Mutational analysis of a nanobody against an Alcanivoracaceae toxin

The target was a toxin from Alcanivoracaceae, or possibly one domain of it. The site combined an N-terminal strand with helices bearing both hydrophobic and charged side chains.

Target sequence: MPTSLILSPAAHEDLVAIRQYGTLSWGKTRSDRYLDDLKEALWSLLENPGTGRARPELPGEIRSRSVCSHVIFYRMQTSQLEIIRILHARQDVNRHL

Starting nanobody (VHH): QVQLVESGGGMVQPGGSLRLSCAASGFTVSKYRMSWVRRAPGKGPEWVSTISPSGGRTYYADSVKGRFTISRDNAKNTLYLQMNSLKPEDTALYYCARRSIDEDTFEINAHWGQGTQVTVSS

All structures and effects on binding were computed, and none was tested experimentally. Residues were numbered sequentially along each chain, without an antibody scheme.

Initially, binder R33 (CDR1) formed salt bridges with target E40 and E47, and binder T50 (CDR2) hydrogen-bonded to E47. CDR3 covered target W43, the helix around L15 and the strand from L5 to L7. Each mutant was built on, and compared with, the best design so far, termed the incumbent.

(1) F106L and A110S altered CDR3, where F106 lay against target L15, V16, R19 and K39, and A110 had no steady contact. The binder bearing both was predicted to outperform the starting design and became the incumbent. L106 kept all those partners except K39, S110 grazed target W43, and binder I108 lost target I6. Leucine apparently sufficed for this helical patch, although neither mutation could be credited alone.

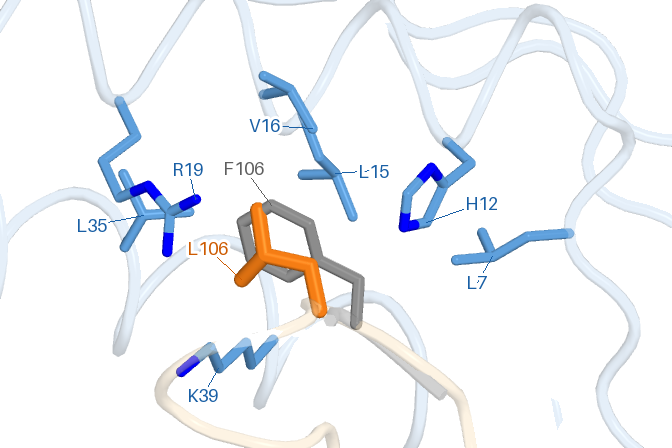
F106L is shown with the old side chain in gray, the new one in orange, and target residues including L15, V16 and R19 in blue. In every panel, a dashed line is a polar contact in that particular model; the text counts only contacts that most of the models share.

(2) S30Y (CDR1) accompanied R99Y and N109D (CDR3). S30 had no steady partner, R99 hydrogen-bonded to the target T3 backbone and rested on W43, and N109 grazed W43. Given these mutations, the mutant was expected to fall far short of the incumbent. It could not be placed reliably on the target, so contacts offered no explanation.

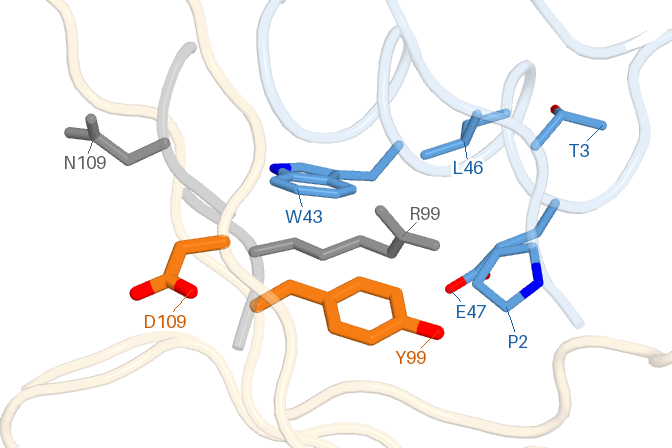
R99Y and N109D are shown with target T3, W43 and L46.

(3) R57K, R99Y and S100T replaced a CDR2 arginine without steady contacts, the arginine touching target T3 and W43, and a CDR3 serine that brushed W43. Modeled binding trailed that of the incumbent by a wide margin. Y99 lay against target W43 and L46 without the T3 hydrogen bond, while K57 and T100 added no contacts. Losing that bond may have contributed in this combination.

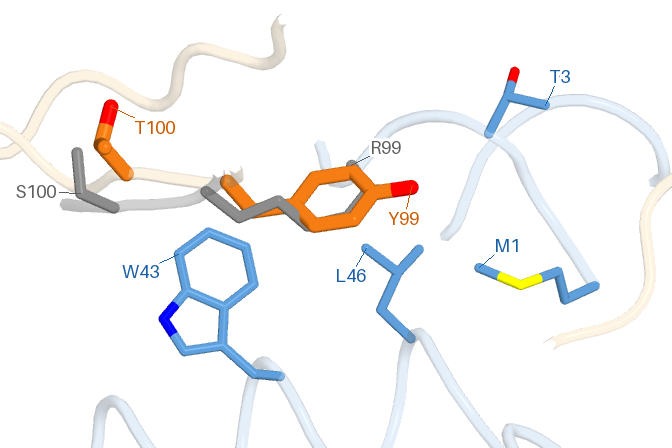
R99Y and S100T appear beside target T3, W43 and L46.

(4) K31D changed a CDR1 residue with no steady partner, while R99Y again replaced the arginine at target T3 and W43. The mutant lost predicted affinity. D31 stayed unengaged, Y99 touched target W43 and L46, and binder W47 and E103 gained contacts with target N48 and K39, respectively. These additions perhaps failed to offset the missing T3 bond.

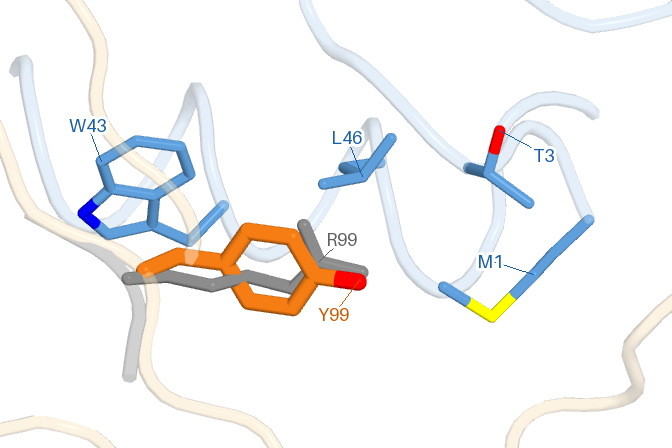
R99Y is shown with target M1, T3, W43 and L46.

(5) R99A removed the same arginine, while E107D and N109S shortened CDR3 residues that lightly touched target H12 and W43, respectively. The set was predicted to be strongly detrimental to binding. A99 still touched W43 and D107 hydrogen-bonded to H12, but the T3 bond disappeared, as did the salt bridge from binder R33 to target E40. Alanine was plausibly too small to support the surrounding interface.

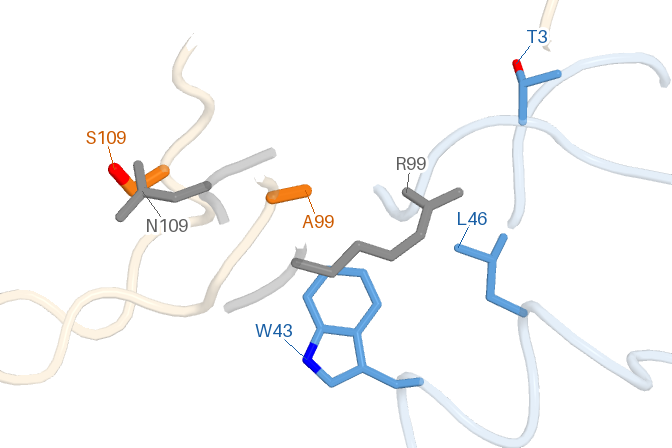
R99A and N109S appear with target T3, W43 and L46.

(6) S100V replaced the serine brushing target W43, and L106W enlarged the leucine seated on target L15, V16 and R19. Much weaker binding was computed for the pair. No dependable pose emerged. Tryptophan may have been too bulky for the patch, or valine may have constrained the loop.

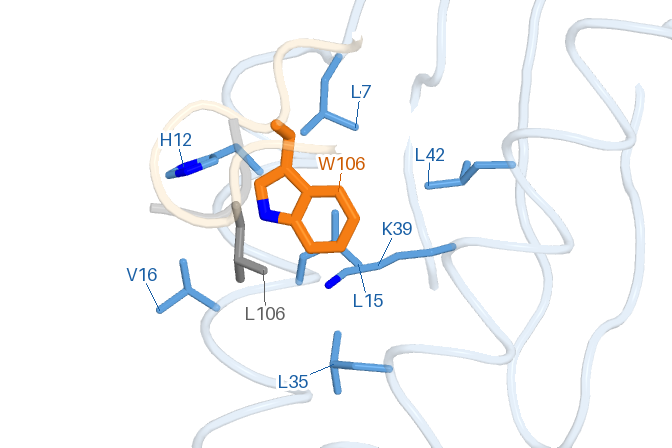
L106W is shown among target L15, V16, K39 and L42.

(7) R33L, E103F and D104W made three charged residues hydrophobic. R33 had bridged target E40 and E47 and rested on W43, while CDR3 residues E103 and D104 hydrogen-bonded through their backbones to target R19. The binder bearing these mutations was predicted to underperform the incumbent severely. Its placement was uncertain, but leucine's inability to form salt bridges was a plausible contributor.

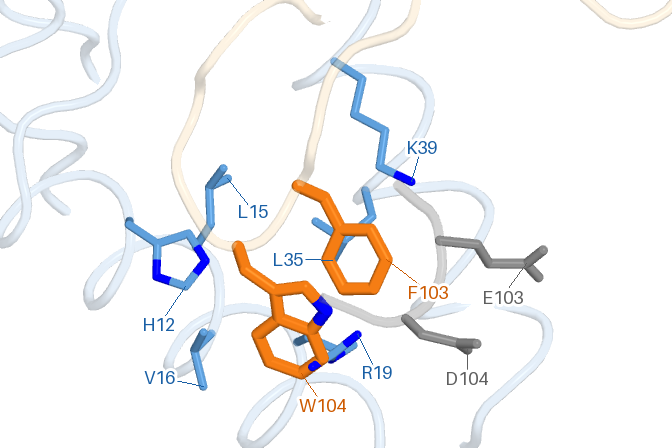
E103F and D104W are overlaid on the earlier pose, near target V16, R19 and K39.

(8) R33H replaced the arginine spanning target E40 and E47, and S110K lengthened a residue at the edge of target W43. The mutant was expected to fall short of the incumbent in binding. In a shifted pose, H33 hydrogen-bonded to the target D36 backbone and touched K39 and E40, while K110 lay on W43. Both salt bridges were lost, probably because histidine is shorter and mostly neutral.

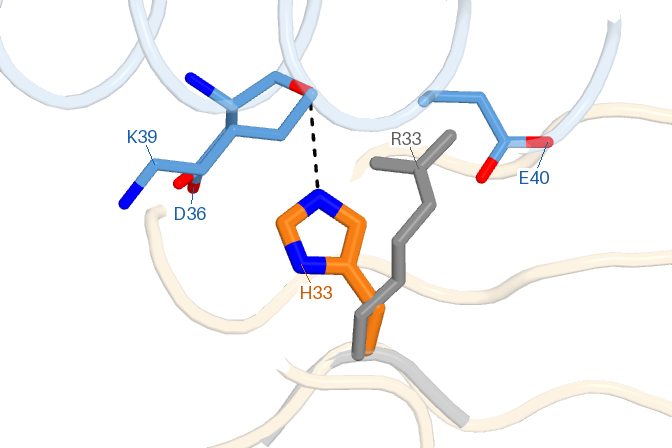
R33H is shown with target D36, K39 and E40, the old binder overlaid on the new pose.

(9) L106I changed the residue against target L15, V16 and R19, and N109M the one grazing target W43. Predicted binding trailed far behind that of the incumbent. No reliable geometry was obtained, leaving the effects of isoleucine's branching and methionine's length unresolved.

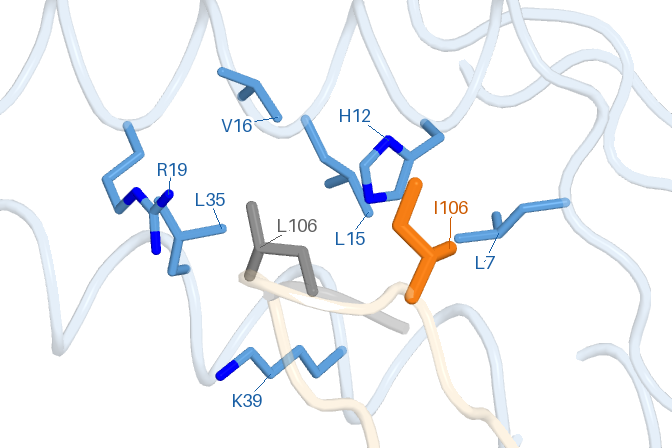
L106I is overlaid on the earlier pose, beside target L15, V16 and R19.

(10) R99S, D104A and T105I altered CDR3 residues that hydrogen-bonded to target T3, R19 and H12, respectively, the latter two through their own backbones. The mutant lost much of its predicted affinity. Its contacts could not be established, although serine would presumably cover less of target W43 than arginine had.

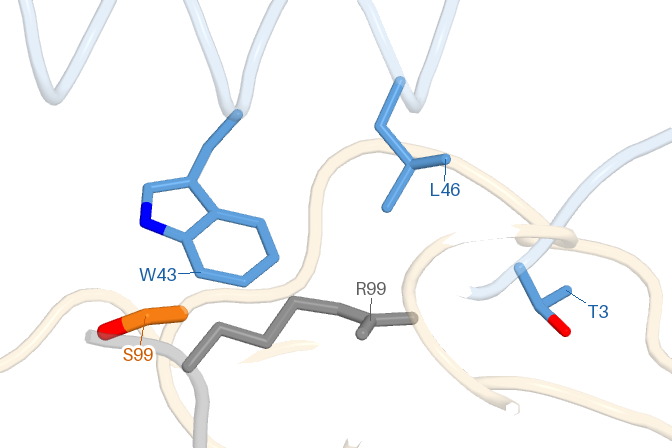
R99S is overlaid on the earlier pose, with target T3, W43 and L46.

(11) R99H, I101L and L106I affected three CDR3 packing residues: R99 at target T3 and W43, I101 at K39 and W43, and L106 at L15, V16 and R19. The combination was predicted to be highly detrimental to binding. No trustworthy pose was found. Both mutants containing L106I fared poorly, suggesting that side-chain shape mattered there, although neither isolated it.

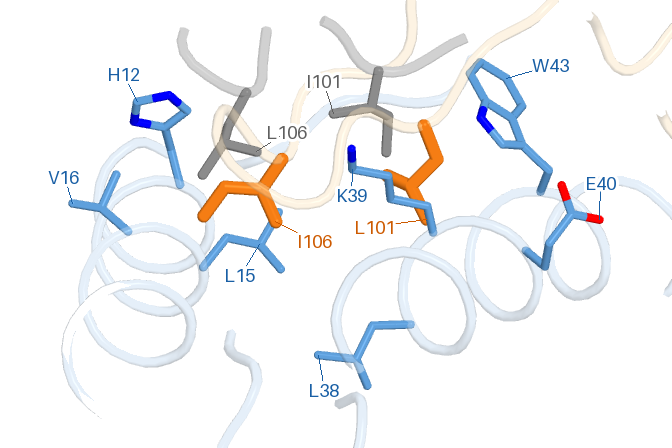
L106I and I101L are overlaid on the earlier pose, near target L15, K39 and W43.

(12) R99Y, E107N and N109D replaced the arginine at target T3 and W43 and the residues lightly touching target H12 and W43. Tighter binding was computed for this mutant, which became the incumbent. The pose shifted, and Y99 nestled among target M1, T3, W43 and L46, hydrogen-bonding to the P2 backbone. N107 touched target I6 and hydrogen-bonded to the L7 backbone, while D109 grazed T3 and S4. Binder framework residues V37 and P45 engaged target M1, and binder E103 formed a salt bridge with K39, although binder T105 lost its bond to H12.

R99Y had appeared in three poorer mutants, once with N109D, so its value apparently depended on context. N107 may have secured the strand in a pose suited to tyrosine, but mutant 2 also differed by S30Y, so E107N was not isolated.

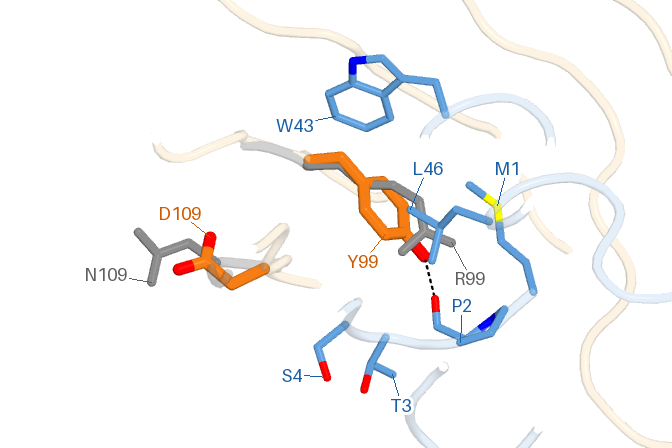
R99Y and N109D are shown with target M1, P2, T3 and W43, the old binder overlaid on the new pose.

(13) R33N removed the arginine bridging target E40 and E47, and S110D replaced a serine that now hydrogen-bonded to the target T3 backbone. The binder bearing both was predicted to underperform the new incumbent greatly. It adopted a different pose, with N33 skimming target H12 and E13 and D110 forming a salt bridge with R19. That pairing apparently could not replace the original anchors.

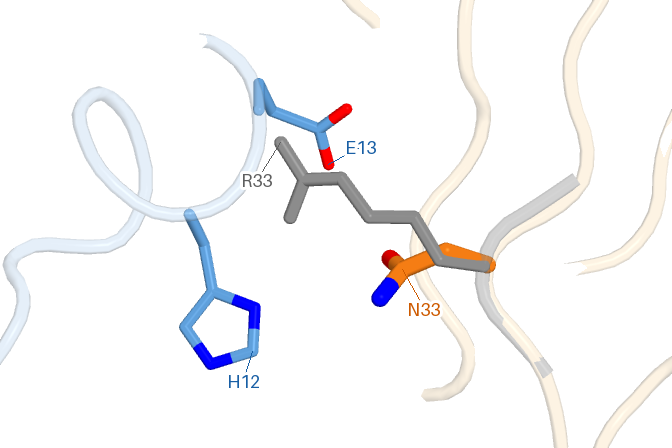
R33N is shown with target H12 and E13, the old binder overlaid on the new pose.

(14) R33H and Y99S replaced the arginine at target E40 and E47 and the tyrosine linking the target's N-terminus with W43 and L46. The mutant was expected to fall far below the incumbent in binding. In a shifted pose, both new residues touched W43 and H33 hydrogen-bonded to E40, but the arginine's salt bridges and the framework contacts with target M1 vanished. The shorter side chains probably lacked the necessary reach.

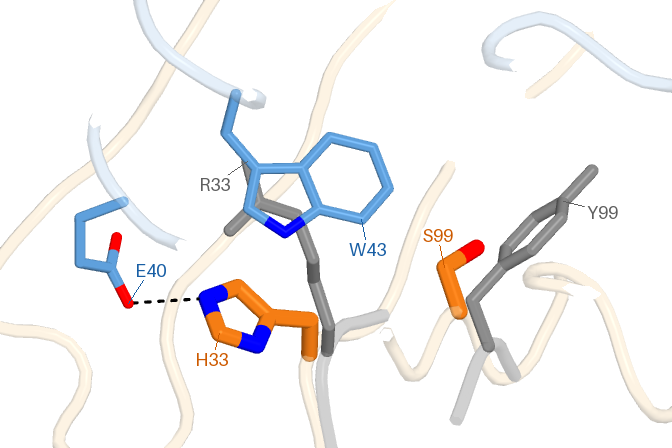
Y99S and R33H appear with target E40 and W43, the old binder overlaid on the new pose.

(15) R33N again removed the bridging arginine, while N107D placed a charge on the residue touching target I6 and the L7 backbone. Modeled binding lagged far behind that of the incumbent. The pose was uncertain, but losing a positive charge and adding a negative one plausibly disfavored a site containing two glutamates.

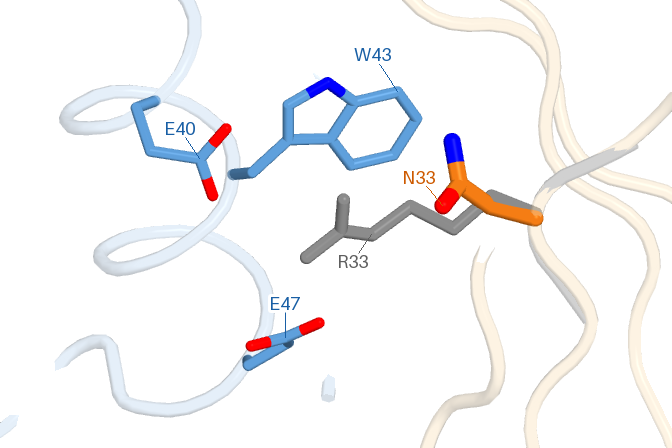
R33N is overlaid on the earlier pose, beside target E40, W43 and E47.

(16) S100D, I101R and I108E introduced charges into CDR3. S100 had brushed target W43, I101 lay against K39 and W43, and I108 touched L5, W43 and L46 while pairing with the L5 backbone. The mutant suffered a large loss of predicted affinity. It had no reliable placement, possibly because burying charges against this hydrophobic surface was too costly.

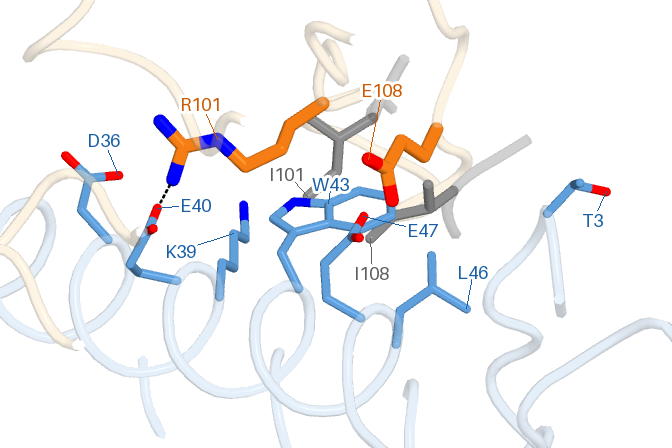
I108E and I101R are shown with target K39, W43 and L46.

Mutant 12 was the best design overall. It carried R99Y, F106L, E107N, N109D and A110S and was predicted to bind far better than the starting nanobody.

Final sequence: QVQLVESGGGMVQPGGSLRLSCAASGFTVSKYRMSWVRRAPGKGPEWVSTISPSGGRTYYADSVKGRFTISRDNAKNTLYLQMNSLKPEDTALYYCARYSIDEDTLNIDSHWGQGTQVTVSS

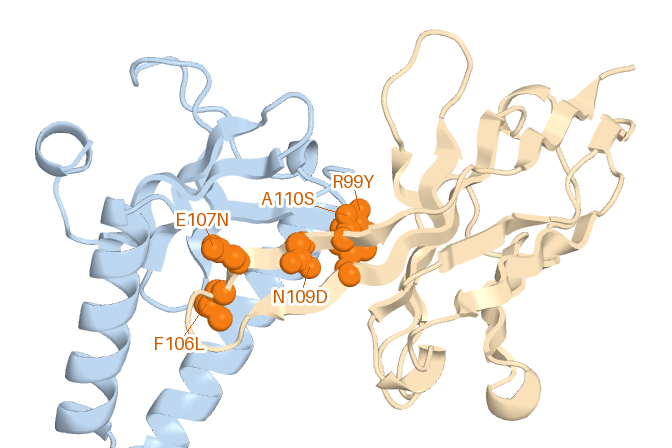
The final complex is shown with the target in pale blue, the binder in pale orange, and side chains differing from the start as orange spheres.

The predictions favored a hydrophobic center around target W43 and L46, supplied by binder Y99, I101 and I108, with leucine at binder position 106 against target L15, K39 and L42. They also favored a long, positive side chain at binder position 33, where arginine reached target E40 and E47, supported by binder T50 and W47. Along the target's N-terminal segment, the preferred design made hydrogen bonds to the backbone through Y99, the neutral polar residues N107 and S110, and the main chains of P45 and I108. Tyrosine at 99 was favored only alongside E107N and N109D.

The predictions disfavored replacing binder R33, placing small residues at 99, using tryptophan or isoleucine at 106, and charging 101 and 108. Because every mutant combined mutations, these preferences remained inferences about individual positions.